# Substitutions in a Minibinder Directed at Phage Tail Protein X

The target is Phage Tail Protein X.

Target sequence: MIYTTISGDTFDQIAKKELGSERYTGELLDANPEHLHTVIFSAGQELTIPELNNEDDSSSSLPPWKRGDN

Starting binder sequence: SPEAEMAVEELIDLMEKSPEPLGLIERLVRILAYENDEDLIRRAFRMVRERGMSRIVIDEIKYLVKKYQSESFKKVLRIAKEVLGLN

This is the structural model for those sequences.
Amino acid sequence: MIYTTISGDTFDQIAKKELGSERYTGELLDANPEHLHTVIFSAGQELTIPELNNEDDSSSSLPPWKRGDN
Amino acid sequence: SPEAEMAVEELIDLMEKSPEPLGLIERLVRILAYENDEDLIRRAFRMVRERGMSRIVIDEIKYLVKKYQSESFKKVLRIAKEVLGLN
């Protein structure tokens, strides 16, 4: 699947809205290795959205450690 | 590399302003691991410390090391512990 970026997009924002969680930022980066150094996208860049055939849409938003405790 | 240095600074700025910085932290770790430049890694974590993000950053790196079992992520974690003064 192809995603076309909006000005100001970041990989974590795209992973959240297209894959369901920012925790899939790594999978998104692995699918788009040429953008390793791109922090903020301009509009109109085409990214490959990887298919996750696991339980990705069933997971809660955050693991426990991500609430600022530990 | 000057591209990596700019990306690191930009990411740390975004992390400080973001209510959900964990994906940005992963971006930072991946750049640092790819560049494998110890001076850049130390500088990045000094910036993290100065901005009061040491705990959240170290905890996310530990998660990433367990998730990916990467030697380069382990190196980044070792340096992070040294600079941040945390376990």

All structures and effects on binding described here, however plausible, are computed rather than measured.

## 1. Variant Y63W

The predicted effect of Y63W on binding is neutral, judged against the reference (the best design so far, initially the starting binder). Tyr63, in binder helix 4, rests against target Trp65. The larger tryptophan ring keeps this contact and also reaches target Pro63, but without evident benefit, and it is not retained.

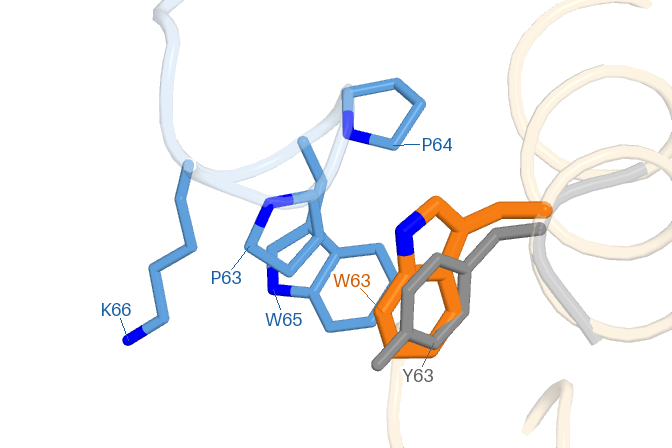
Y63W near target Pro63, Pro64, Trp65 and Lys66, with the old side chain in gray, the new one in orange and target residues in blue. In every panel, a dashed line is a polar contact in that particular model; only those that persist from model to model count as bonds in the text.

## 2. Variant G23H

In silico, the affinity of the G23H variant declines relative to the reference. Gly23, in binder helix 2, only grazes target Asp12, Glu22 and Thr25, and with histidine the complex cannot be modelled reliably. The helix may approach the target too closely here to accommodate a ring. Glycine stays.

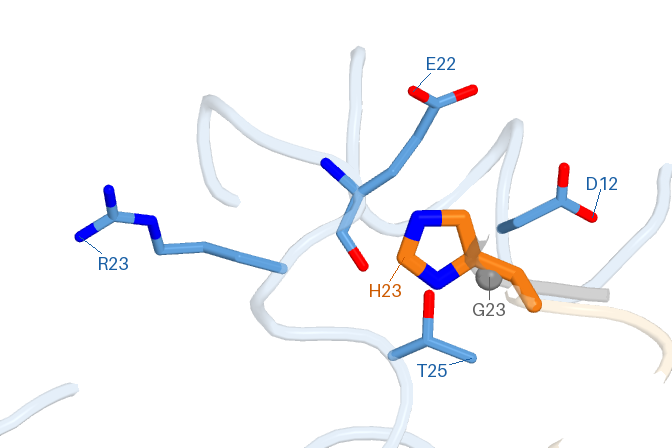
G23H beside target Asp12, Glu22, Arg23 and Thr25.

## 3. Variant E20Y

Following E20Y, the complex is predicted to be as stable as the reference. Glu20, in a binder loop, forms a salt bridge with target Lys16 but lies near the like charge of target Glu22. Tyrosine merely brushes Glu22. The lost attraction and the relieved repulsion plausibly cancel, and the reference is unchanged.

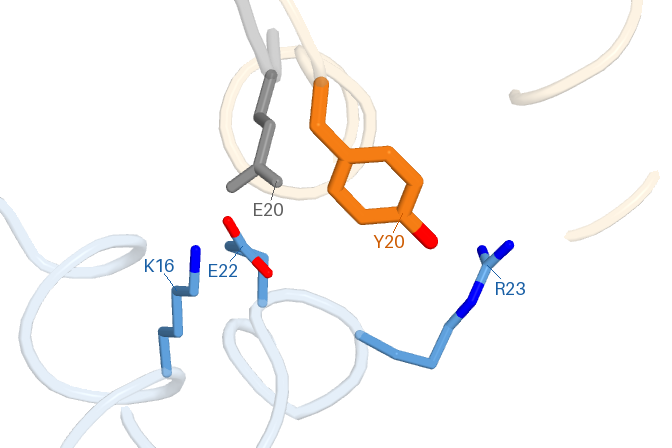
E20Y with target Lys16, Glu22 and Arg23.

## 4. Variant Y34F

Compared with the reference, Y34F gives equivalent computed binding. Both rings, projecting from binder helix 2, lie against target Leu36, which suggests that this contact depends on the aromatic surface and has little need of the hydroxyl. Tyr34 is kept.

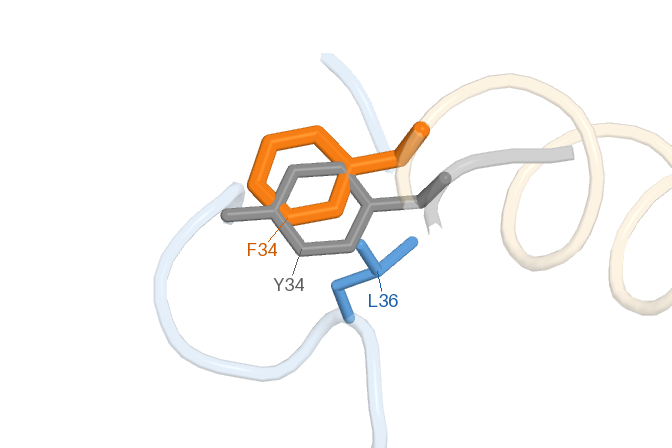
Y34F next to target Leu36.

## 5. Variant D59E

The D59E variant matches the reference in predicted affinity. Asp59, in binder helix 4, has only marginal contact with target Asp69, and the longer glutamate finds no consistent partner. The position appears peripheral, and the substitution is dropped.

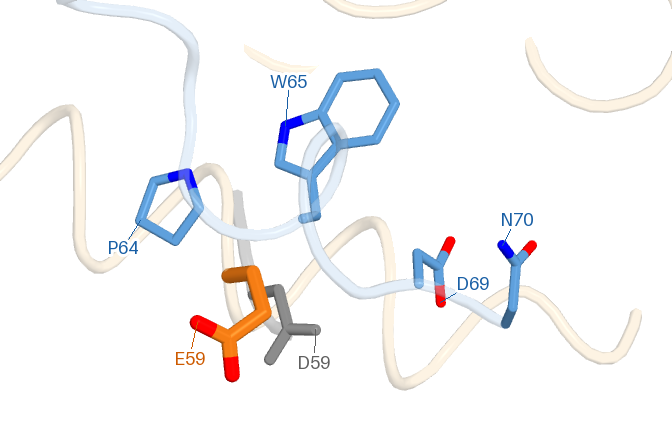
D59E with target Pro64, Trp65, Asp69 and Asn70.

## 6. Variant E26A, Y34K, Y63W

According to the prediction, the variant combining E26A, Y34K and Y63W binds worse than the reference, and it is discarded. Beforehand, binder Glu26 skims target Arg23, Thr25 and Gly26, while binder Tyr34 and Tyr63 meet target Leu36 and Trp65, respectively. Afterwards, no dependable arrangement emerges. Because Y63W is neutral alone, suspicion falls on the lost glutamate or on the lysine placed beside a hydrophobic leucine, but their effects cannot be separated.

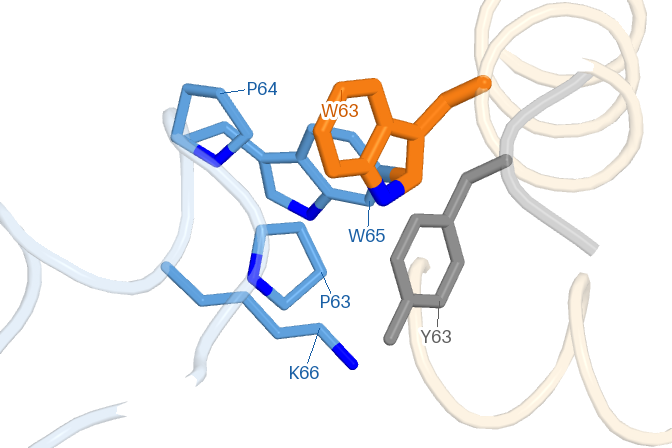
The Y63W substitution of this variant, with target Pro63, Pro64, Trp65 and Lys66.

## 7. Variant L11Y, E20D, G23E

The joint effect of L11Y, E20D and G23E is a large reduction in predicted binding, so the reference stands. There, Leu11 of binder helix 1 contacts target Val39, binder Glu20 pairs with target Lys16, and binder Gly23 sits near target Asp12 and Glu22. The variant's placement is uncertain. Glutamate at position 23 would bring bulk and negative charge to an acidic patch, consistent with the crowding inferred for histidine. The enlarged side chain at 11 or the shortened one at 20 could also contribute.

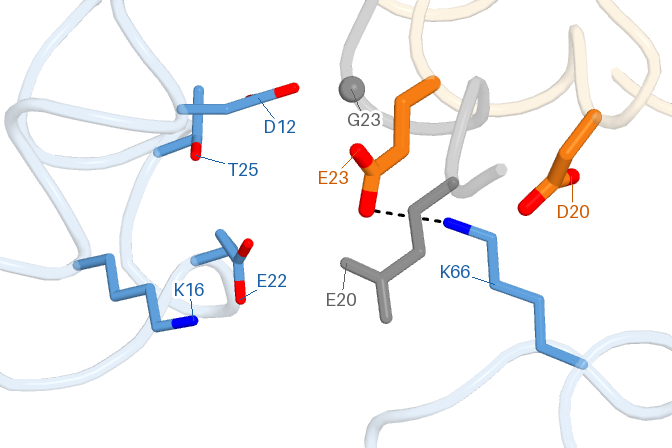
G23E and E20D among target Asp12, Lys16, Glu22, Thr25 and Lys66.

## 8. Variant L22R

In silico, the affinity of the L22R variant is on par with the reference. Leu22, in binder helix 2, lightly touches target Glu22 and Lys66. Arginine forms no salt bridge and only grazes target Trp65. Although binder Ile31 gains packing against target His37, no advantage follows, and leucine remains.

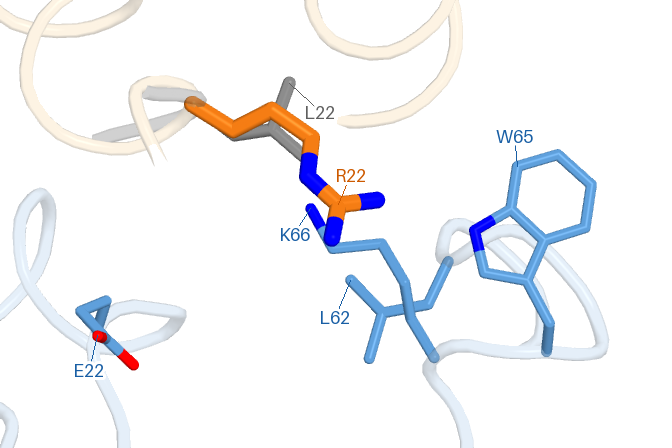
L22R with target Glu22, Leu62, Trp65 and Lys66.

## 9. Variant R30Q

Following R30Q, the modelled complex is more stable, and this variant becomes the reference. Arg30, in binder helix 2, lies over target Gly26 and forms a salt bridge with target Asp30. Glutamine gives up these interactions and settles against target Leu29. An exposed salt bridge often yields little once desolvation and side-chain ordering are paid for, so a neutral residue may better suit this partly hydrophobic surface.

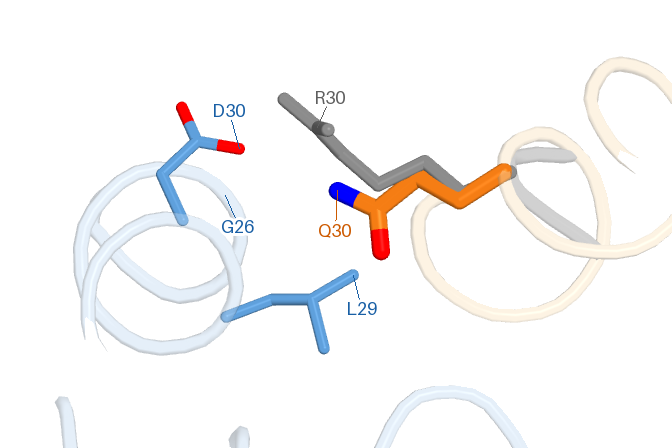
R30Q beside target Gly26, Leu29 and Asp30.

## 10. Variant L24F, E26Q, E35R

Set against the reference, the combination of L24F, E26Q and E35R is far worse in computed binding and is not kept. Before these helix 2 substitutions, binder Leu24 leans on target Asp12, binder Glu26 lies at the edge of contact, and binder Glu35 hydrogen-bonds to target His37. The variant yields no trustworthy bound structure. Added bulk at 24, lost charge at 26 and reversed charge at 35 are all possible causes.

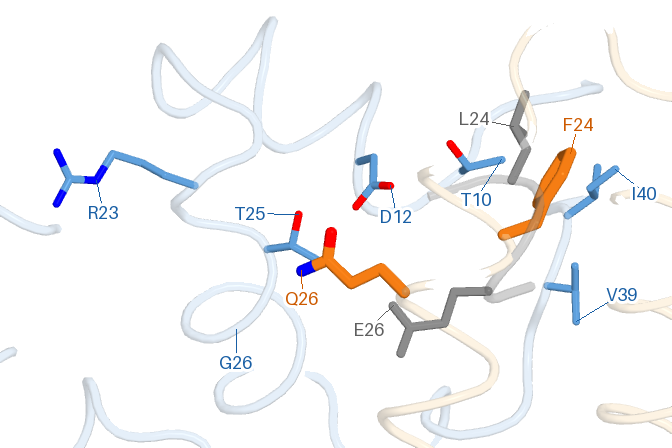
L24F and E26Q with target residues including Asp12, Arg23, Thr25 and Gly26.

## 11. Variant E26A

E26A alone produces a large loss of predicted affinity relative to the reference. Binder Glu26 makes only glancing contact with target Arg23, Thr25 and Gly26, and alanine makes none that persists. These contacts do not explain so large an effect, although longer-range attraction to Arg23 might help orient the binder. Glu26 is retained.

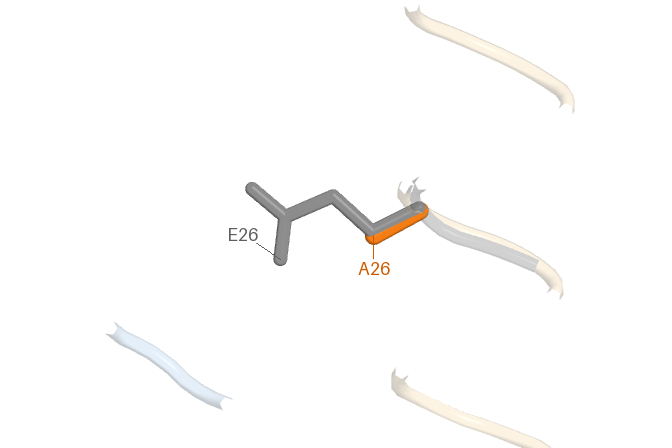
E26A, with the old binder superimposed on the new pose and no target residue near enough to be drawn.

## 12. Variant R27Q

According to the prediction, the R27Q variant binds far better than the reference and replaces it, carrying R30Q along. Arg27, in binder helix 2, contacts target Phe11, Thr25 and Leu29 and hydrogen-bonds to the backbone of target Leu36 and Thr38. Glutamine preserves the backbone bonds and the Leu29 contact. Its compact amide probably satisfies the same loop without burying a charge among hydrophobic groups.

Elsewhere, binder Glu26 now packs against target Gly26 and binder Tyr34 against target His37, while binder Lys67 loses its hydrogen bond to the backbone of target Arg23. These shifts suggest that helix 2 seats more closely.

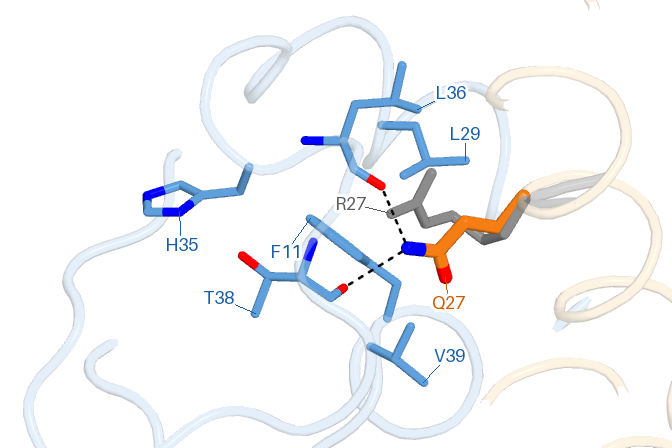
R27Q with target Phe11, Leu29, Leu36 and Thr38, the old binder superimposed on the new pose.

## 13. Variant L22K, Y34P, F73Y

Judged against the reference, L22K, Y34P and F73Y together greatly reduce predicted binding, and none is adopted. Binder Leu22 and Phe73, the latter in helix 5, have no lasting target contact, whereas binder Tyr34 covers target Leu36 and His37. The variant cannot be placed with confidence. Proline is the likeliest cause, since it removes the ring and tends to disrupt helices, but it is not tested alone.

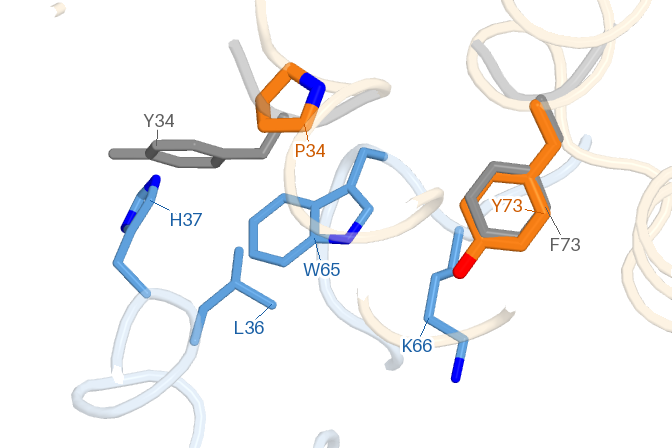
Y34P and F73Y with target Leu36, His37, Trp65 and Lys66, the variant overlaid on the earlier design's pose.

## 14. Variant A33L

In silico, the A33L variant's affinity is level with that of the reference. Ala33, in binder helix 2, has no regular target partner, while leucine reaches target Trp65. Binder Leu14 also gains contact with target Val39, but binder Gln30 parts from target Leu29. These changes may offset one another, and alanine stays.

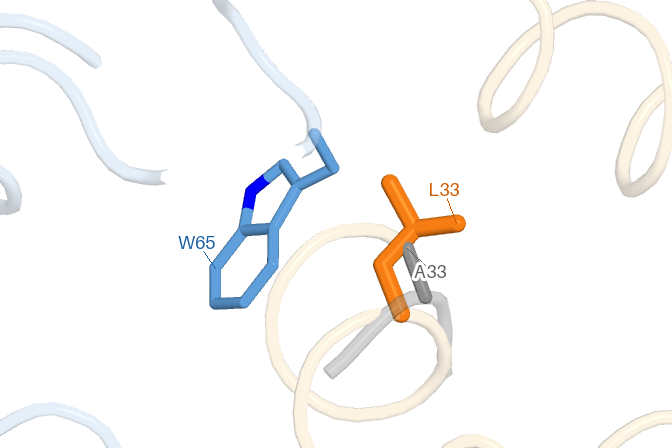
A33L near target Trp65.

## 15. Variant E3M, E10Q, Q30Y

Following E3M, E10Q and Q30Y, the complex is predicted to be more stable, and all three enter the reference. In binder helix 1, Met3 and Gln10 keep their predecessors' contacts with target His37 and Val39, respectively. Where binder Gln30 meets only target Leu29, Tyr30 spreads across target Gly26, Leu29, Asp30 and Leu36, hydrogen-bonding to Asp30 and the Gly26 backbone.

A neutral ring with a polar tip seems well matched to this mixed surface. The credit cannot go to tyrosine alone, however, since removing negative charges near an acidic target may also help.

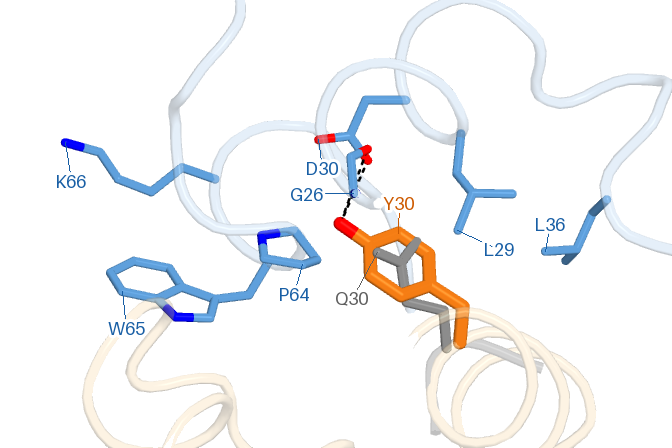
Q30Y with target residues including Gly26, Leu29, Asp30 and Leu36.

## 16. Variant A7L, E35K, Q69L

Compared with the reference, the variant carrying A7L, E35K and Q69L has weaker computed binding and is set aside. In binder helix 1, Leu7 extends alanine's contact with target His37 to target Val39, while binder Met3 loses its hold on His37. Binder Lys35 touches that histidine but lacks the hydrogen bond made by Glu35. Binder loop position 69 engages the target in neither form. Disturbance around His37 is thus a reasonable explanation, though no single substitution is isolated.

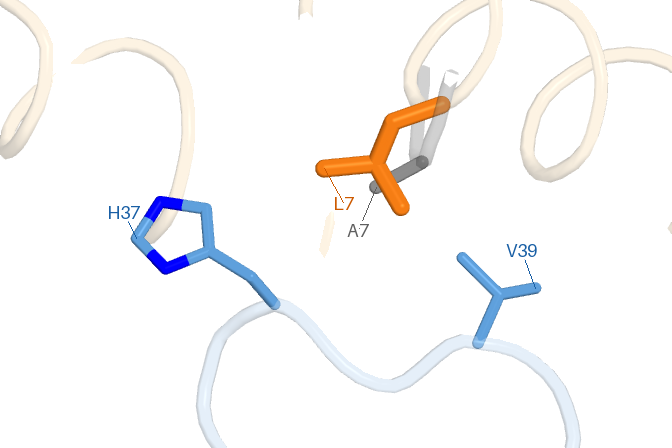
A7L beside target His37 and Val39.

## 17. Variant L24D

The L24D variant loses predicted affinity relative to the reference. Binder Leu24 rests against target Asp12, so aspartate replaces a packing contact with neighbouring negative charges, which probably repel. Binder Tyr30 also loses contact with target Leu36, although binder Leu14 gains target Val39. Leucine is kept.

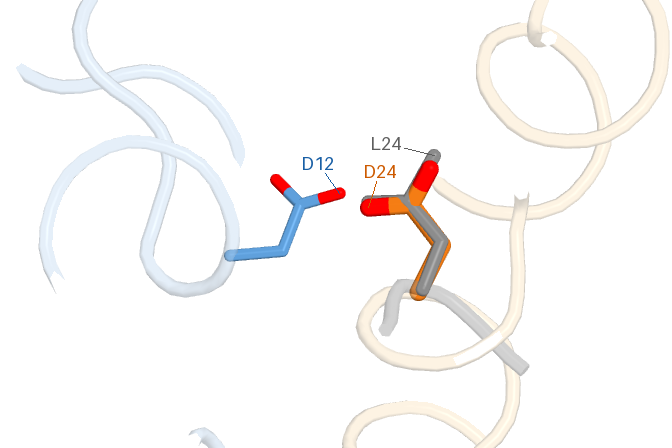
L24D next to target Asp12.

## 18. Variant E60F

According to the prediction, the E60F variant binds about as well as the reference, which remains in place. Glu60, in binder helix 4, forms a salt bridge with target Arg23, whereas phenylalanine finds no stable partner. Binder Tyr30 exchanges its hydrogen bonds to target Gly26 and Asp30 for packing against target Trp65 and Lys66 and a hydrogen bond to the latter. Binder Leu14 leaves target Ile40. Either the salt bridge contributes little or the rearrangement compensates for it.

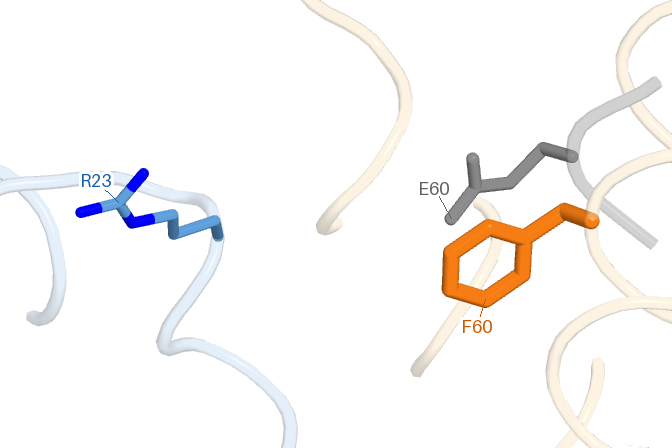
E60F near target Arg23.

## The final design and the target's preferences

The best design overall is variant 15, which carries E3M, E10Q, R27Q and R30Y relative to the starting binder and is predicted to bind far better.

Final binder sequence: SPMAEMAVEQLIDLMEKSPEPLGLIEQLVYILAYENDEDLIRRAFRMVRERGMSRIVIDEIKYLVKKYQSESFKKVLRIAKEVLGLN

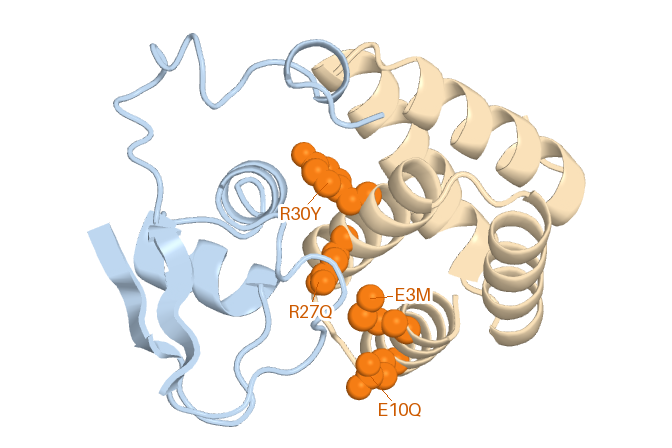
The whole final complex, with the target in pale blue, the binder in pale orange and side chains that differ from the start as orange spheres.

The predictions favor an interface built on binder helix 2, set against target Gly26 to Asp30 and the target loop from Leu36 to Ile40. Neutral residues are preferred to arginine at its centre. The clearest case is glutamine at binder position 27, which bonds to the loop backbone. At position 30, glutamine improves on arginine, and tyrosine offers wider packing and hydrogen bonding, although its benefit is seen only alongside Met3 and Gln10.

Around this centre, the favored binder keeps glycine at 23, leucine at 24 and glutamate at 26. Its Ile31 and an aromatic ring at 34 cover target Leu36 and His37, and its Glu35 hydrogen-bonds to that histidine. Binder helix 1 adds uncharged packing along target His37, Val39 and Ile40, while helix 4 supplies salt bridges to target Arg23 and Glu27.

The predictions disfavor bulk at binder position 23, negative charge at 24 and truncation to alanine at 26. Lysine or proline at 34 and positive charge at 35 are also suspect, though tested only in combinations. Additional contact around target Trp65 brings no evident predicted gain.